The target was a GGDEF domain-containing protein from Aeromonas, possibly just one domain of it, and the binder was a nanobody. No experimental measurements were used, so every structure and binding effect here is a computational prediction.

Target sequence: MPYYLFAPSLTGLFNRNHGKALLSEAYSFTLSREESMSLILCDIDHFKQINDSFGHPVGDQILAQVSGLLRKSVRGNDRIIRWGGEEFLILLENCTDMVAAELAERLRLRIASEQFQNVGKVTVSLGVASLFQKESLEQLISRCDEALYKSKRNLITHDPQPASRADMASE

Starting nanobody: DVQLQESGGGLVQAGGSLRLSCAASGSILNFQITGWWRQAPGKEREFVARIFYVDMITLADSVKGRFTISIDSAENTLALQMNRLKPEDTAVYYCFAQTAKQYWGQGTQVTVSS

Predicted starting complex, target first:
């Protein structure tokens, strides 16, 4: 098993290309069995500022630590994909929107409560989407991106409550 | 498909203890939710305890401090340790597991005599 939690070059997470293949396979399997699947897109808040202030080696340590927290918080069958430089996509096969939203909130809180060396506190924003009917995989991913974007906007605007991850995952 | 089988029920005097076990046909760690519900005669099935994923535990208020829920990954079982049992704990106890589908065991009778 790769030890990606201890070095950025060894995160062991699927890259975006491998992740796309995993998503396509899960999507086809889910449709053929009339089951459900959910995605969580996770983005580290202010990651550019972390790199600018502390340097890229510290940023890489943050990525490794966040990857580890995500891995400890999901089932063995769940897949974590490094979707972008500071973005992680979590593939949840056989998972309803309500469960995915609860997991996303748990992930948000766990990362926010963790102590990150040098930086202190790190937060993430999350978007959730669950496959609805026979929308395309691209539509599902787009809804997940939109949910993430709204989560970030709600953190900036003084909303009484950020939209629940379940509300943002609604089909 | 998924089969859940409870064991450990029985008759116990008030103040006593019982440990329920639930064996799953697949890996118990592949479920998003595992837990216990119970149903007393003439009442609706009620929540007792659950584990969300690997470590988020919720207990019903009526059993907090007396019941403990855990997963034994080596034995592939979900357990409910029940201490300081009261007559009102008398019920059929059902093991529950969930992915996108919900799975229920057949139930095990727990009877607490005064």
């Amino acid at each position: 098993m790769p030890y990606y939690l201890f070095a950025p070059s060894l995160t062991g997470l699927f890259n975006r290309n491998h992740g796309k293949a995993l998503l396509s396979e899960a999507y086809s399997f889910t449709l053929s069995r009339e089951e459900s699947m959910s995605l969580i897109l996770c983005d580290i808040d202010h990651f550019k500022q972390i790199n600018d202030s502390f340097g890229h080696p510290v940023g890489d340590q943050i990525l490794a630590q966040v990857s580890g927290l995500l891995r400890k918080s999901v089932r063995g069958n769940d897949r974590i994909i490094r979707w972008g430089g500071e973005e992680f996509l979590i593939l949840l096969e056989n998972c309803t929107d309500m469960v995915a939203a609860e997991l996303a909130e748990r992930l948000r809180l766990r990362i926010a409560s963790e102590q990150f060396q040098n930086v202190g506190k790190v937060t993430v924003s999350l978007g959730v989407a669950s496959l609805f009917q026979k929308e395309s995989l691209e539509q599902l991913i787009s809804r997940c991106d939109e949910a993430l974007y709204k989560s970030k906007r709600n953190l900036i605007t003084h909303d009484p409550q950020p939209a629940s991850r379940a509300d943002m995952a609604s089909e | 498909d998924v089969q859940l089988q409870e064991s450990g029920g029985g008759l116990v005097q008030a103040g006593g203890s019982l440990r329920l076990s639930c064996a799953a046909s697949g890996s118990i760690l592949n479920f998003q939710i595992t837990g216990w519900w119970r149903q007393a005669p003439g009442k609706e099935r009620e929540f007792v305890a659950r584990i969300f994923y690997v470590d988020m535990i919720t207990l019903a208020d009526s059993v907090k401090g007396r019941f403990t829920i855990s997963i034994d990954s080596a034995e592939n079982t979900l357990a409910l340790q029940m201490n300081r049992l009261k007559p009102e704990d008398t019920a059929v106890y059902y093991c529950f597991a969930q992915t996108a589908k919900q799975y229920w065991g057949q139930g095990t009778q727990v009877t607490v005599s005064s």

Numbering runs sequentially along each chain, without an antibody scheme. The site combined a helical face of the target, bearing Val99, Glu102, Leu103, Arg106 and Arg110, with loops around Arg75 and Asn94. The nanobody laid CDR2 against the helix, CDR3 against Asn94, and CDR1 across both loops.

## Candidate 1: Q32Y

Gln32 in CDR1 hydrogen-bonded to the backbone of target Asn94 and rested against Val99. With Q32Y in the binder, predicted affinity fell sharply, and no reliable pose emerged. A rigid aromatic ring probably could not fit where the slender amide had reached the backbone.

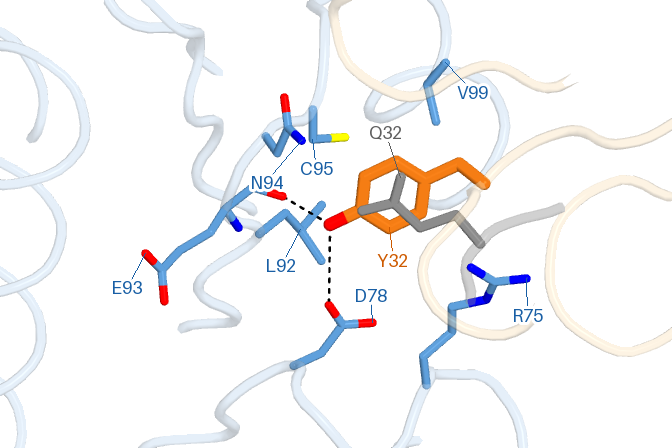
Q32Y near target Arg75, Asn94 and Val99, with the old side chain gray, the new one orange and target residues blue. Each close-up shows one of several predicted models, with close polar atoms joined by dashes; the text follows the consensus of the predictions, so the two can differ.

## Candidate 2: Y53N

Tyr53 in CDR2 lay against target Val74, Arg75 and Leu103 and hydrogen-bonded to Asp78. Relative to the current lead, Y53N seemed to strongly disfavor the modelled complex, leaving the binder's placement uncertain. Asparagine can form hydrogen bonds, but it likely covered too little of this largely nonpolar patch.

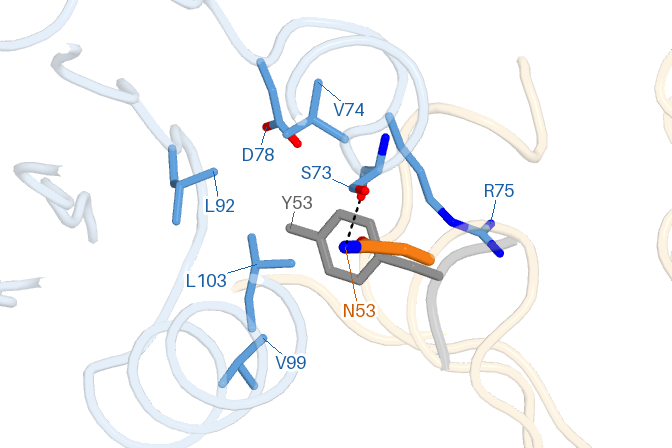
Y53N with target Val74, Arg75, Asp78 and Leu103.

## Candidate 3: D55K

Asp55 in CDR2 formed a salt bridge with target Arg110. The predicted binding verdict on D55K was much worse, with no dependable docking. Reversing the charge presumably traded an attraction for repulsion from Arg110 and nearby Arg106.

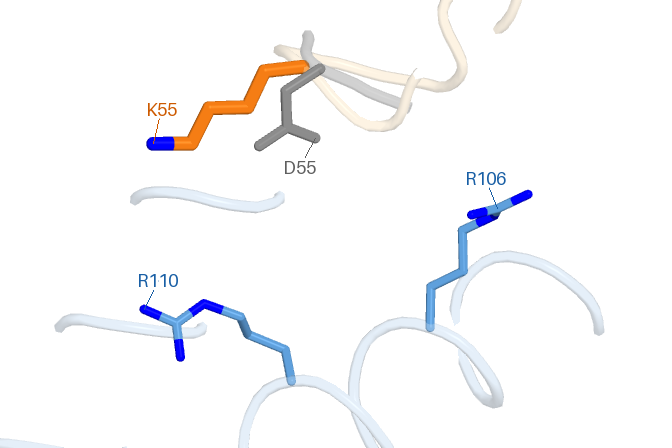
D55K beside target Arg106 and Arg110.

## Candidate 4: F31H, R50F and D55S

Phe31 in CDR1 only grazed target Arg75, while Arg50 and Asp55 in CDR2 made salt bridges with target Glu102 and Arg110, respectively. When F31H, R50F and D55S went in together, computed affinity dropped steeply and the complex had no convincing geometry. Removing the charges behind those bridges was a plausible cause, though no single mutation could be blamed.

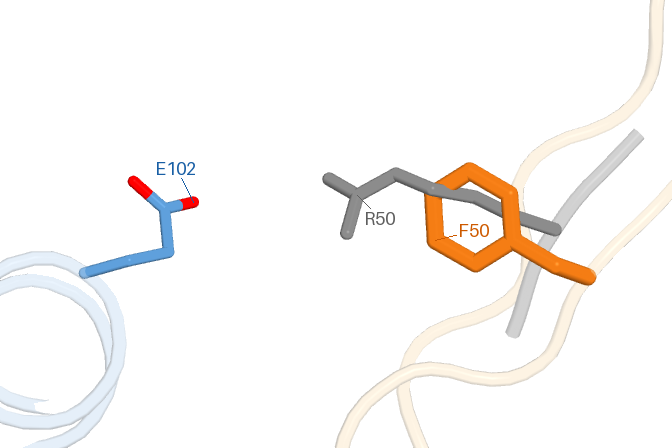
R50F opposite target Glu102.

## Candidate 5: Q32F

Q32F replaced the glutamine that touched target Val99 and bonded to the Asn94 backbone. It was predicted to disfavor complex formation heavily, and no trustworthy pose was found. Since phenylalanine fared like tyrosine, the trouble probably lay in the ring and the lost amide, rather than in tyrosine's hydroxyl.

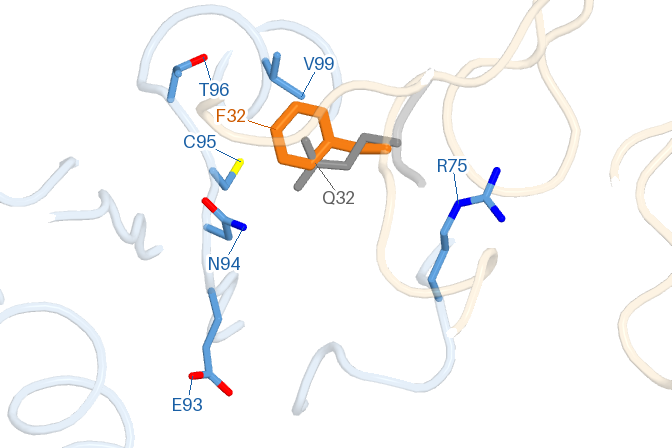
Q32F among target Arg75, Asn94, Cys95 and Val99.

## Candidate 6: Q32F, Y53D and A100D

This candidate combined Q32F, at the contact with target Asn94 and Val99, with Y53D, at the Val74 and Leu103 patch, and A100D. Binder Ala100 in CDR3 had nestled against target Asn94, hydrogen-bonding through its backbone. Predicted binding worsened greatly, and the binder could not be placed with confidence. Q32F had been enough to do that alone, so little could be learned about either aspartate.

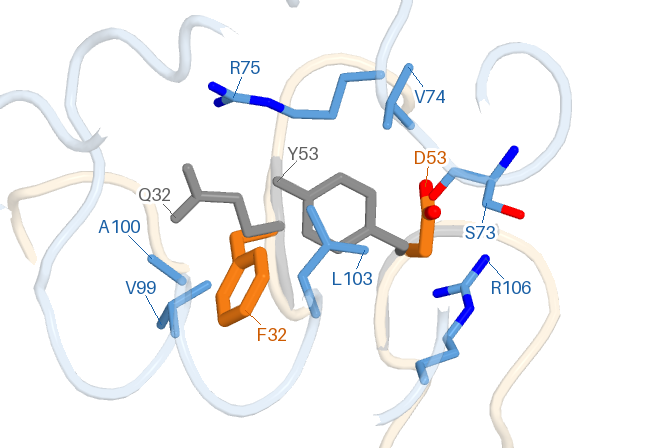
Y53D and Q32F laid onto the earlier design's pose, near target Val74, Arg75, Val99 and Leu103.

## Candidate 7: D55W

D55W put a large, neutral ring in place of the aspartate paired with target Arg110. Expected affinity fell a long way, and no clear binding mode remained. Tryptophan can stack on arginine, but here it apparently could not substitute for the charge pair. Together with D55K, this suggested that the acid mattered.

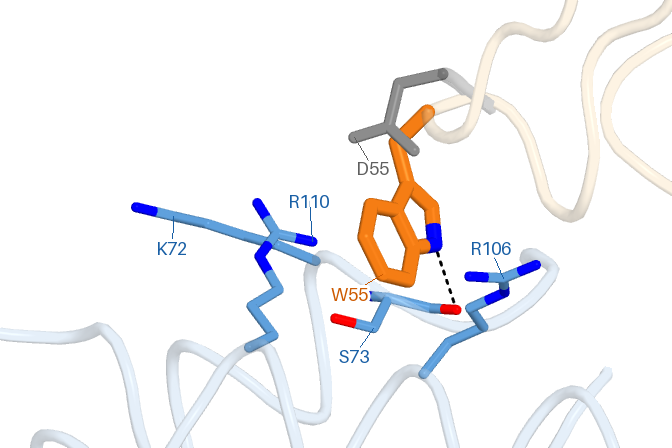
D55W with target Lys72, Ser73, Arg106 and Arg110.

## Candidate 8: F52W

Phe52 in CDR2 sat on the target helix among Val99, Glu102, Leu103 and Arg106. Against the current lead, F52W appeared to disfavor the computed complex severely, and the pose became unreliable. The mutation kept the aromatic character, so the likely problem was a larger ring in a space that already fitted phenyl closely.

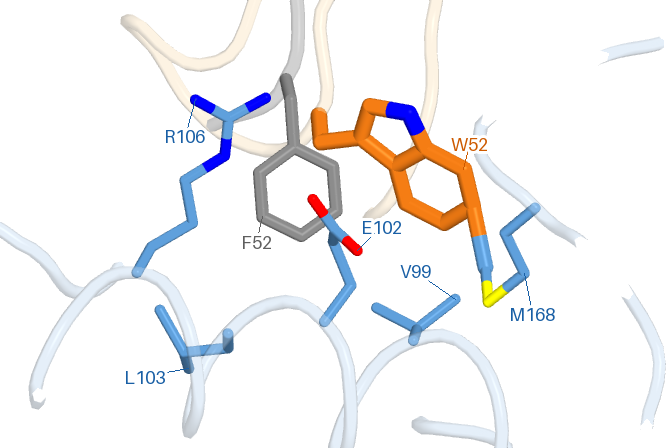
F52W against target Val99, Glu102, Leu103 and Arg106.

## Candidate 9: M56D

Met56 in CDR2 leaned on target Arg106. The verdict on M56D was improved predicted binding. Asp56 kept that contact and added a salt bridge to the same arginine, probably helping by answering a positive charge that methionine had merely touched. This candidate became the current lead.

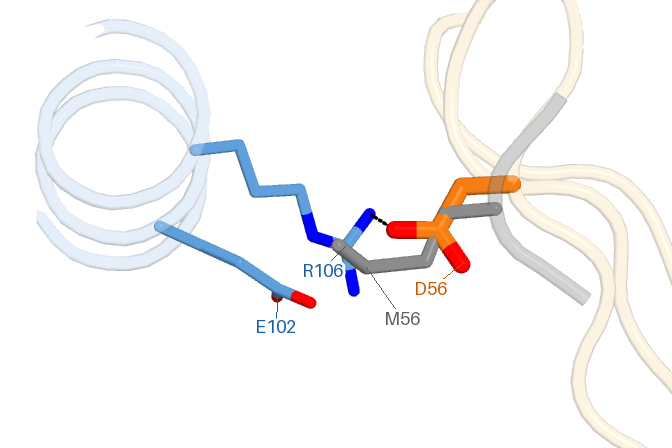
M56D near target Glu102 and Arg106.

## Candidate 10: Q32M

In the new lead, Gln32 still bonded to the backbone of target Asn94, and it touched Cys95 and Val99. With Q32M added, predicted affinity fell sharply. Met32 preserved the packing but could not make the hydrogen bond, and binder Asn30 also lost its bond to target Asn77. In this pose, nonpolar contact apparently could not compensate for those polar links.

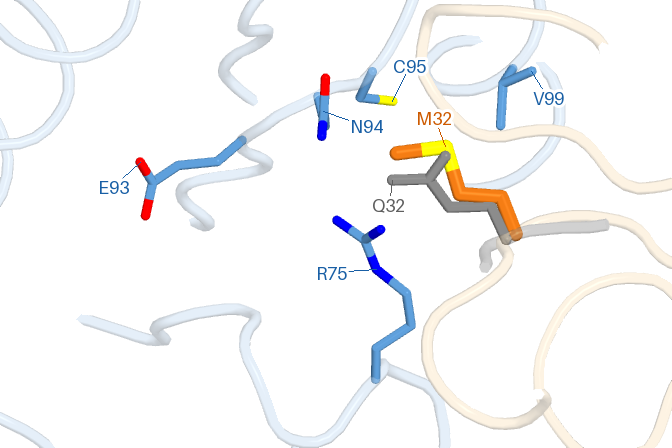
Q32M beside target Asn94, Cys95 and Val99.

## Candidate 11: V54P

Val54 in CDR2 only brushed target Lys72, Val74 and Arg75. Relative to the current lead, V54P was predicted to favor complex formation, and it was carried forward. Pro54 settled against target Ser73, and the pose shifted. The backbone hydrogen bond to target Arg75 passed from binder Phe31 to Asn30. Binder Gln32 moved onto Arg75, giving up its Cys95 contact and its bond to Asn94.

Proline restricts the backbone and may have held CDR2 in a suitable shape, although the benefit could also have come from the wider rearrangement.

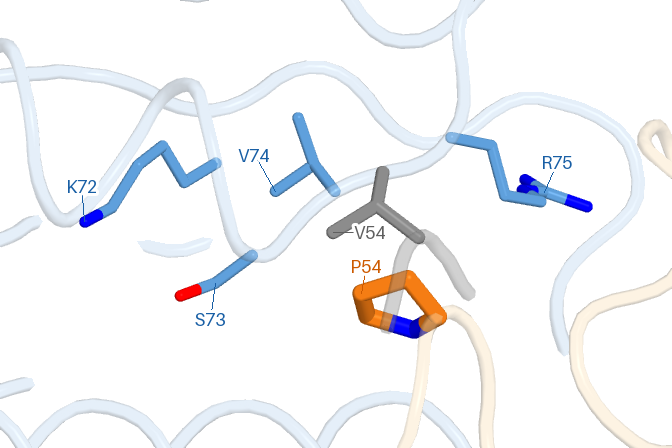
V54P with target Lys72, Ser73, Val74 and Arg75.

## Candidate 12: T99N

Binder Thr99 in CDR3 rested on target Asn94. With T99N, the computed binding verdict worsened. Asn99 kept the contact and gained a hydrogen bond to target Arg75, while the pose moved again. Binder Leu29 bonded to the backbone of target Gly76, and binder Asn30 to that of Gly76 and Asn77, but Asn30 lost its backbone bond to Arg75. These contacts did not readily explain the decline, and the new hydrogen bonds were no guarantee of a better design.

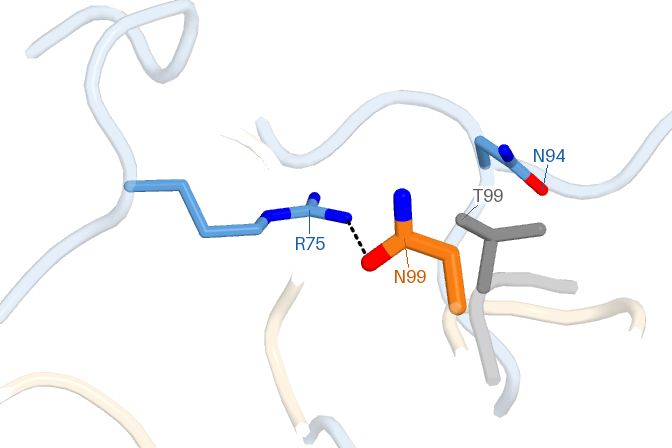
T99N near target Arg75 and Asn94.

## Candidate 13: Q32M

Q32M was now tried on the lead containing Pro54, where Gln32 lay against target Arg75 and Val99 without its former hydrogen bond. Predicted affinity held about level, and the lead was unchanged. Met32 made the same contacts as glutamine. The contrast with candidate 10 suggested that the amide had become replaceable once it no longer bonded to target Asn94.

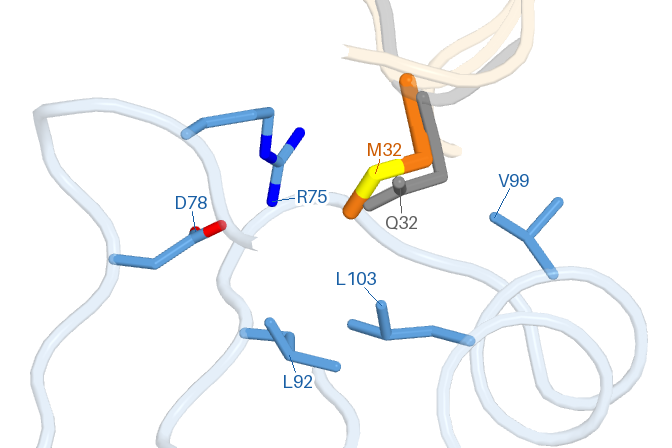
Q32M among target Arg75, Leu92, Val99 and Leu103.

## Candidate 14: N30D, Q32M and A100S

Binder Asn30 held target Arg75 through a backbone hydrogen bond, Gln32 touched Arg75 and Val99, and Ala100 sat against Asn94, bonded backbone to backbone. Together, N30D, Q32M and A100S seemed to favor the modelled complex, and all were carried forward.

Asp30 and Met32 kept their predecessors' contacts. Ser100 retained the backbone pairing, added hydrogen bonding to target Asn94, and reached Glu35 and Ser36. A small hydroxyl would suit that polar corner, and an acid could complement Arg75, though Asp30 showed no salt bridge. Q32M alone had been neutral, but neither of the other mutations was isolated, so the gain belonged to the combination.

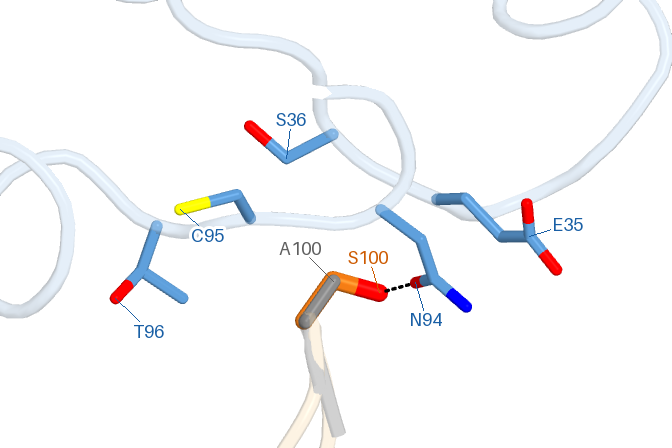
A100S with target Glu35, Ser36 and Asn94.

## Candidate 15: S100R

Ser100 was tucked against target Glu35, Ser36 and Asn94, hydrogen-bonding with the last. Predicted binding was far worse with S100R, and no credible pose survived. Despite the target's nearby glutamates, arginine was probably too large for a position where the backbones came so close.

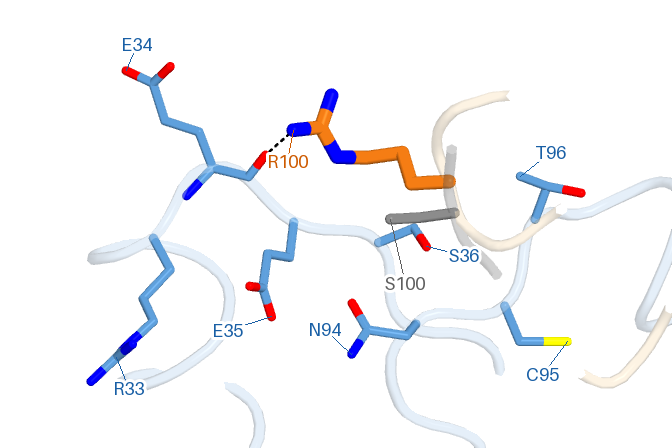
S100R near target Glu34, Glu35, Ser36 and Asn94.

## Candidate 16: L29E

Leu29 in CDR1 made only glancing contact with target Arg75. When L29E went into the binder, expected affinity stayed about the same, and the mutation was not kept. Glu29 was just as peripheral and formed no salt bridge, so its charge probably lay too far out to help.

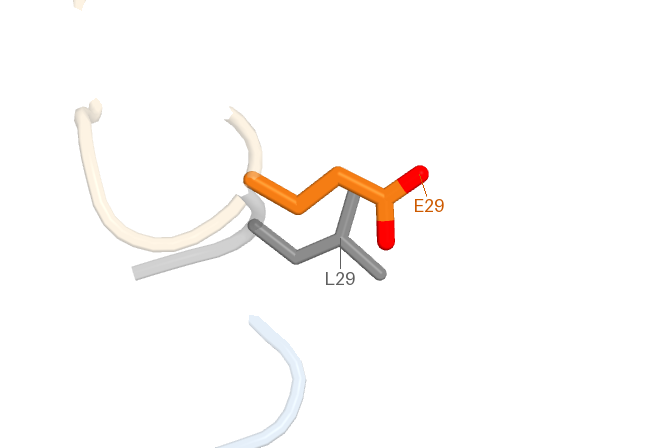
L29E, with no target residue close enough to be drawn.

## Candidate 17: F52W, P54F and D56N

In CDR2, Phe52 lay on the target helix, Pro54 touched target Ser73, and Asp56 paired with target Arg106. The combination of F52W, P54F and D56N was predicted to disfavor the complex strongly, leaving no well-defined docking. F52W had done the same alone in an earlier background. Losing the proline's constraint and the salt bridge may have added to the damage, but those effects could not be separated.

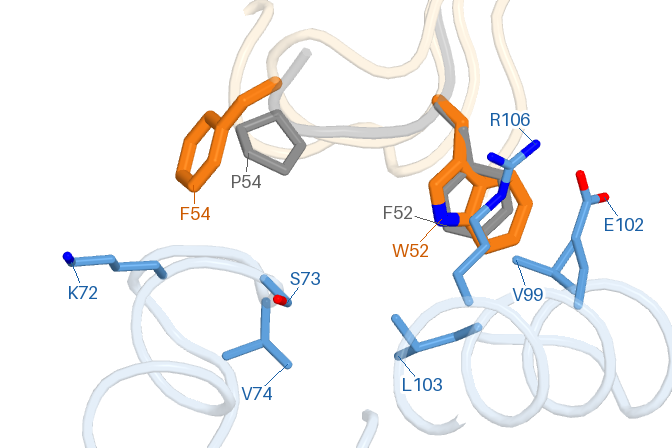
F52W and P54F laid onto the earlier design's pose, near target Ser73, Val99, Leu103 and Arg106.

## Candidate 18: Y53F

In the current lead, Tyr53 lay on target Val74 and Arg75 and no longer bonded to Asp78. The predicted binding verdict on Y53F was steady, so tyrosine stayed. Phe53 kept the packing and showed a backbone hydrogen bond to target Arg106. Taken with Y53N, this suggested that the ring mattered, while the hydroxyl was dispensable in this pose.

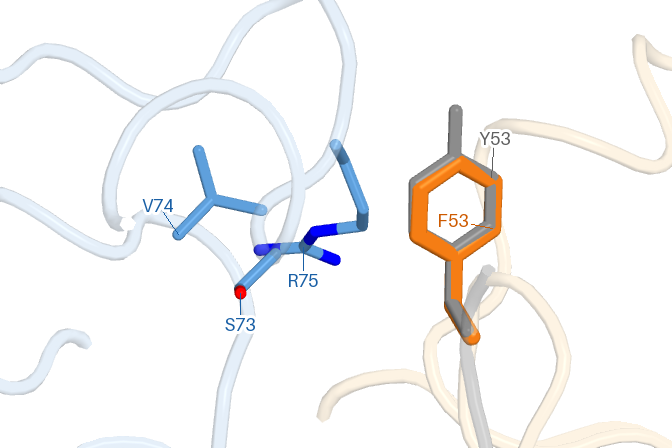
Y53F with target Ser73, Val74 and Arg75.

## What the target wanted

The best design was candidate 14, carrying N30D, Q32M, V54P, M56D and A100S. It was predicted to bind far better than the starting nanobody, with a confidently modelled interface.

Final nanobody: DVQLQESGGGLVQAGGSLRLSCAASGSILDFMITGWWRQAPGKEREFVARIFYPDDITLADSVKGRFTISIDSAENTLALQMNRLKPEDTAVYYCFAQTSKQYWGQGTQVTVSS

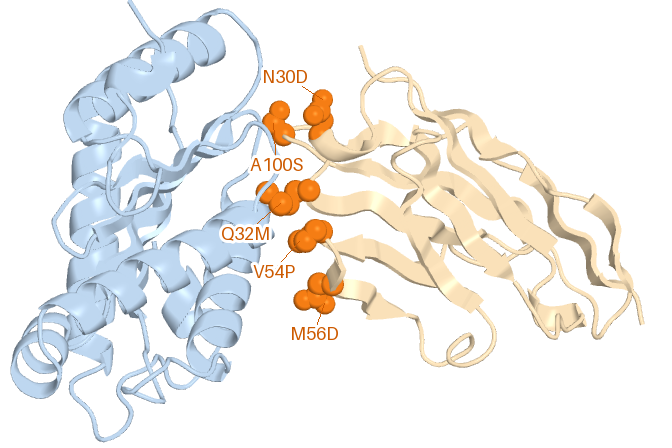
The final complex, with the target pale blue, the binder pale orange and the side chains that differ from the start as orange spheres.

The predictions favored a CDR2 with aromatic packing flanked by complementary charges. That meant phenylalanine at binder position 52 against target Val99 and Leu103, tyrosine or phenylalanine at 53 against Val74 and Arg75, and proline at 54 beside Ser73. Aspartates at 55 and 56 answered target Arg110 and Arg106. Binder Arg50 paired with Glu102 despite lying near the like charge of Arg106, though its contribution was never tested alone.

Around target Asn94, they favored compact residues: threonine at binder position 99 and a small side chain at 100, serine in the best design, with the backbones paired. In CDR1, position 30 held target Arg75 through its backbone. Position 32 suited a flexible, unbranched side chain, with methionine tolerated only once glutamine's hydrogen bond had gone.

The predictions argued against rings at binder position 32, tryptophan at 52, a short polar residue at 53, giving up the acid at 55, asparagine at 99 and arginine at 100. Added charge looked useful where it directly met a partner, as at 56, and made no evident difference at the fringe, as at 29.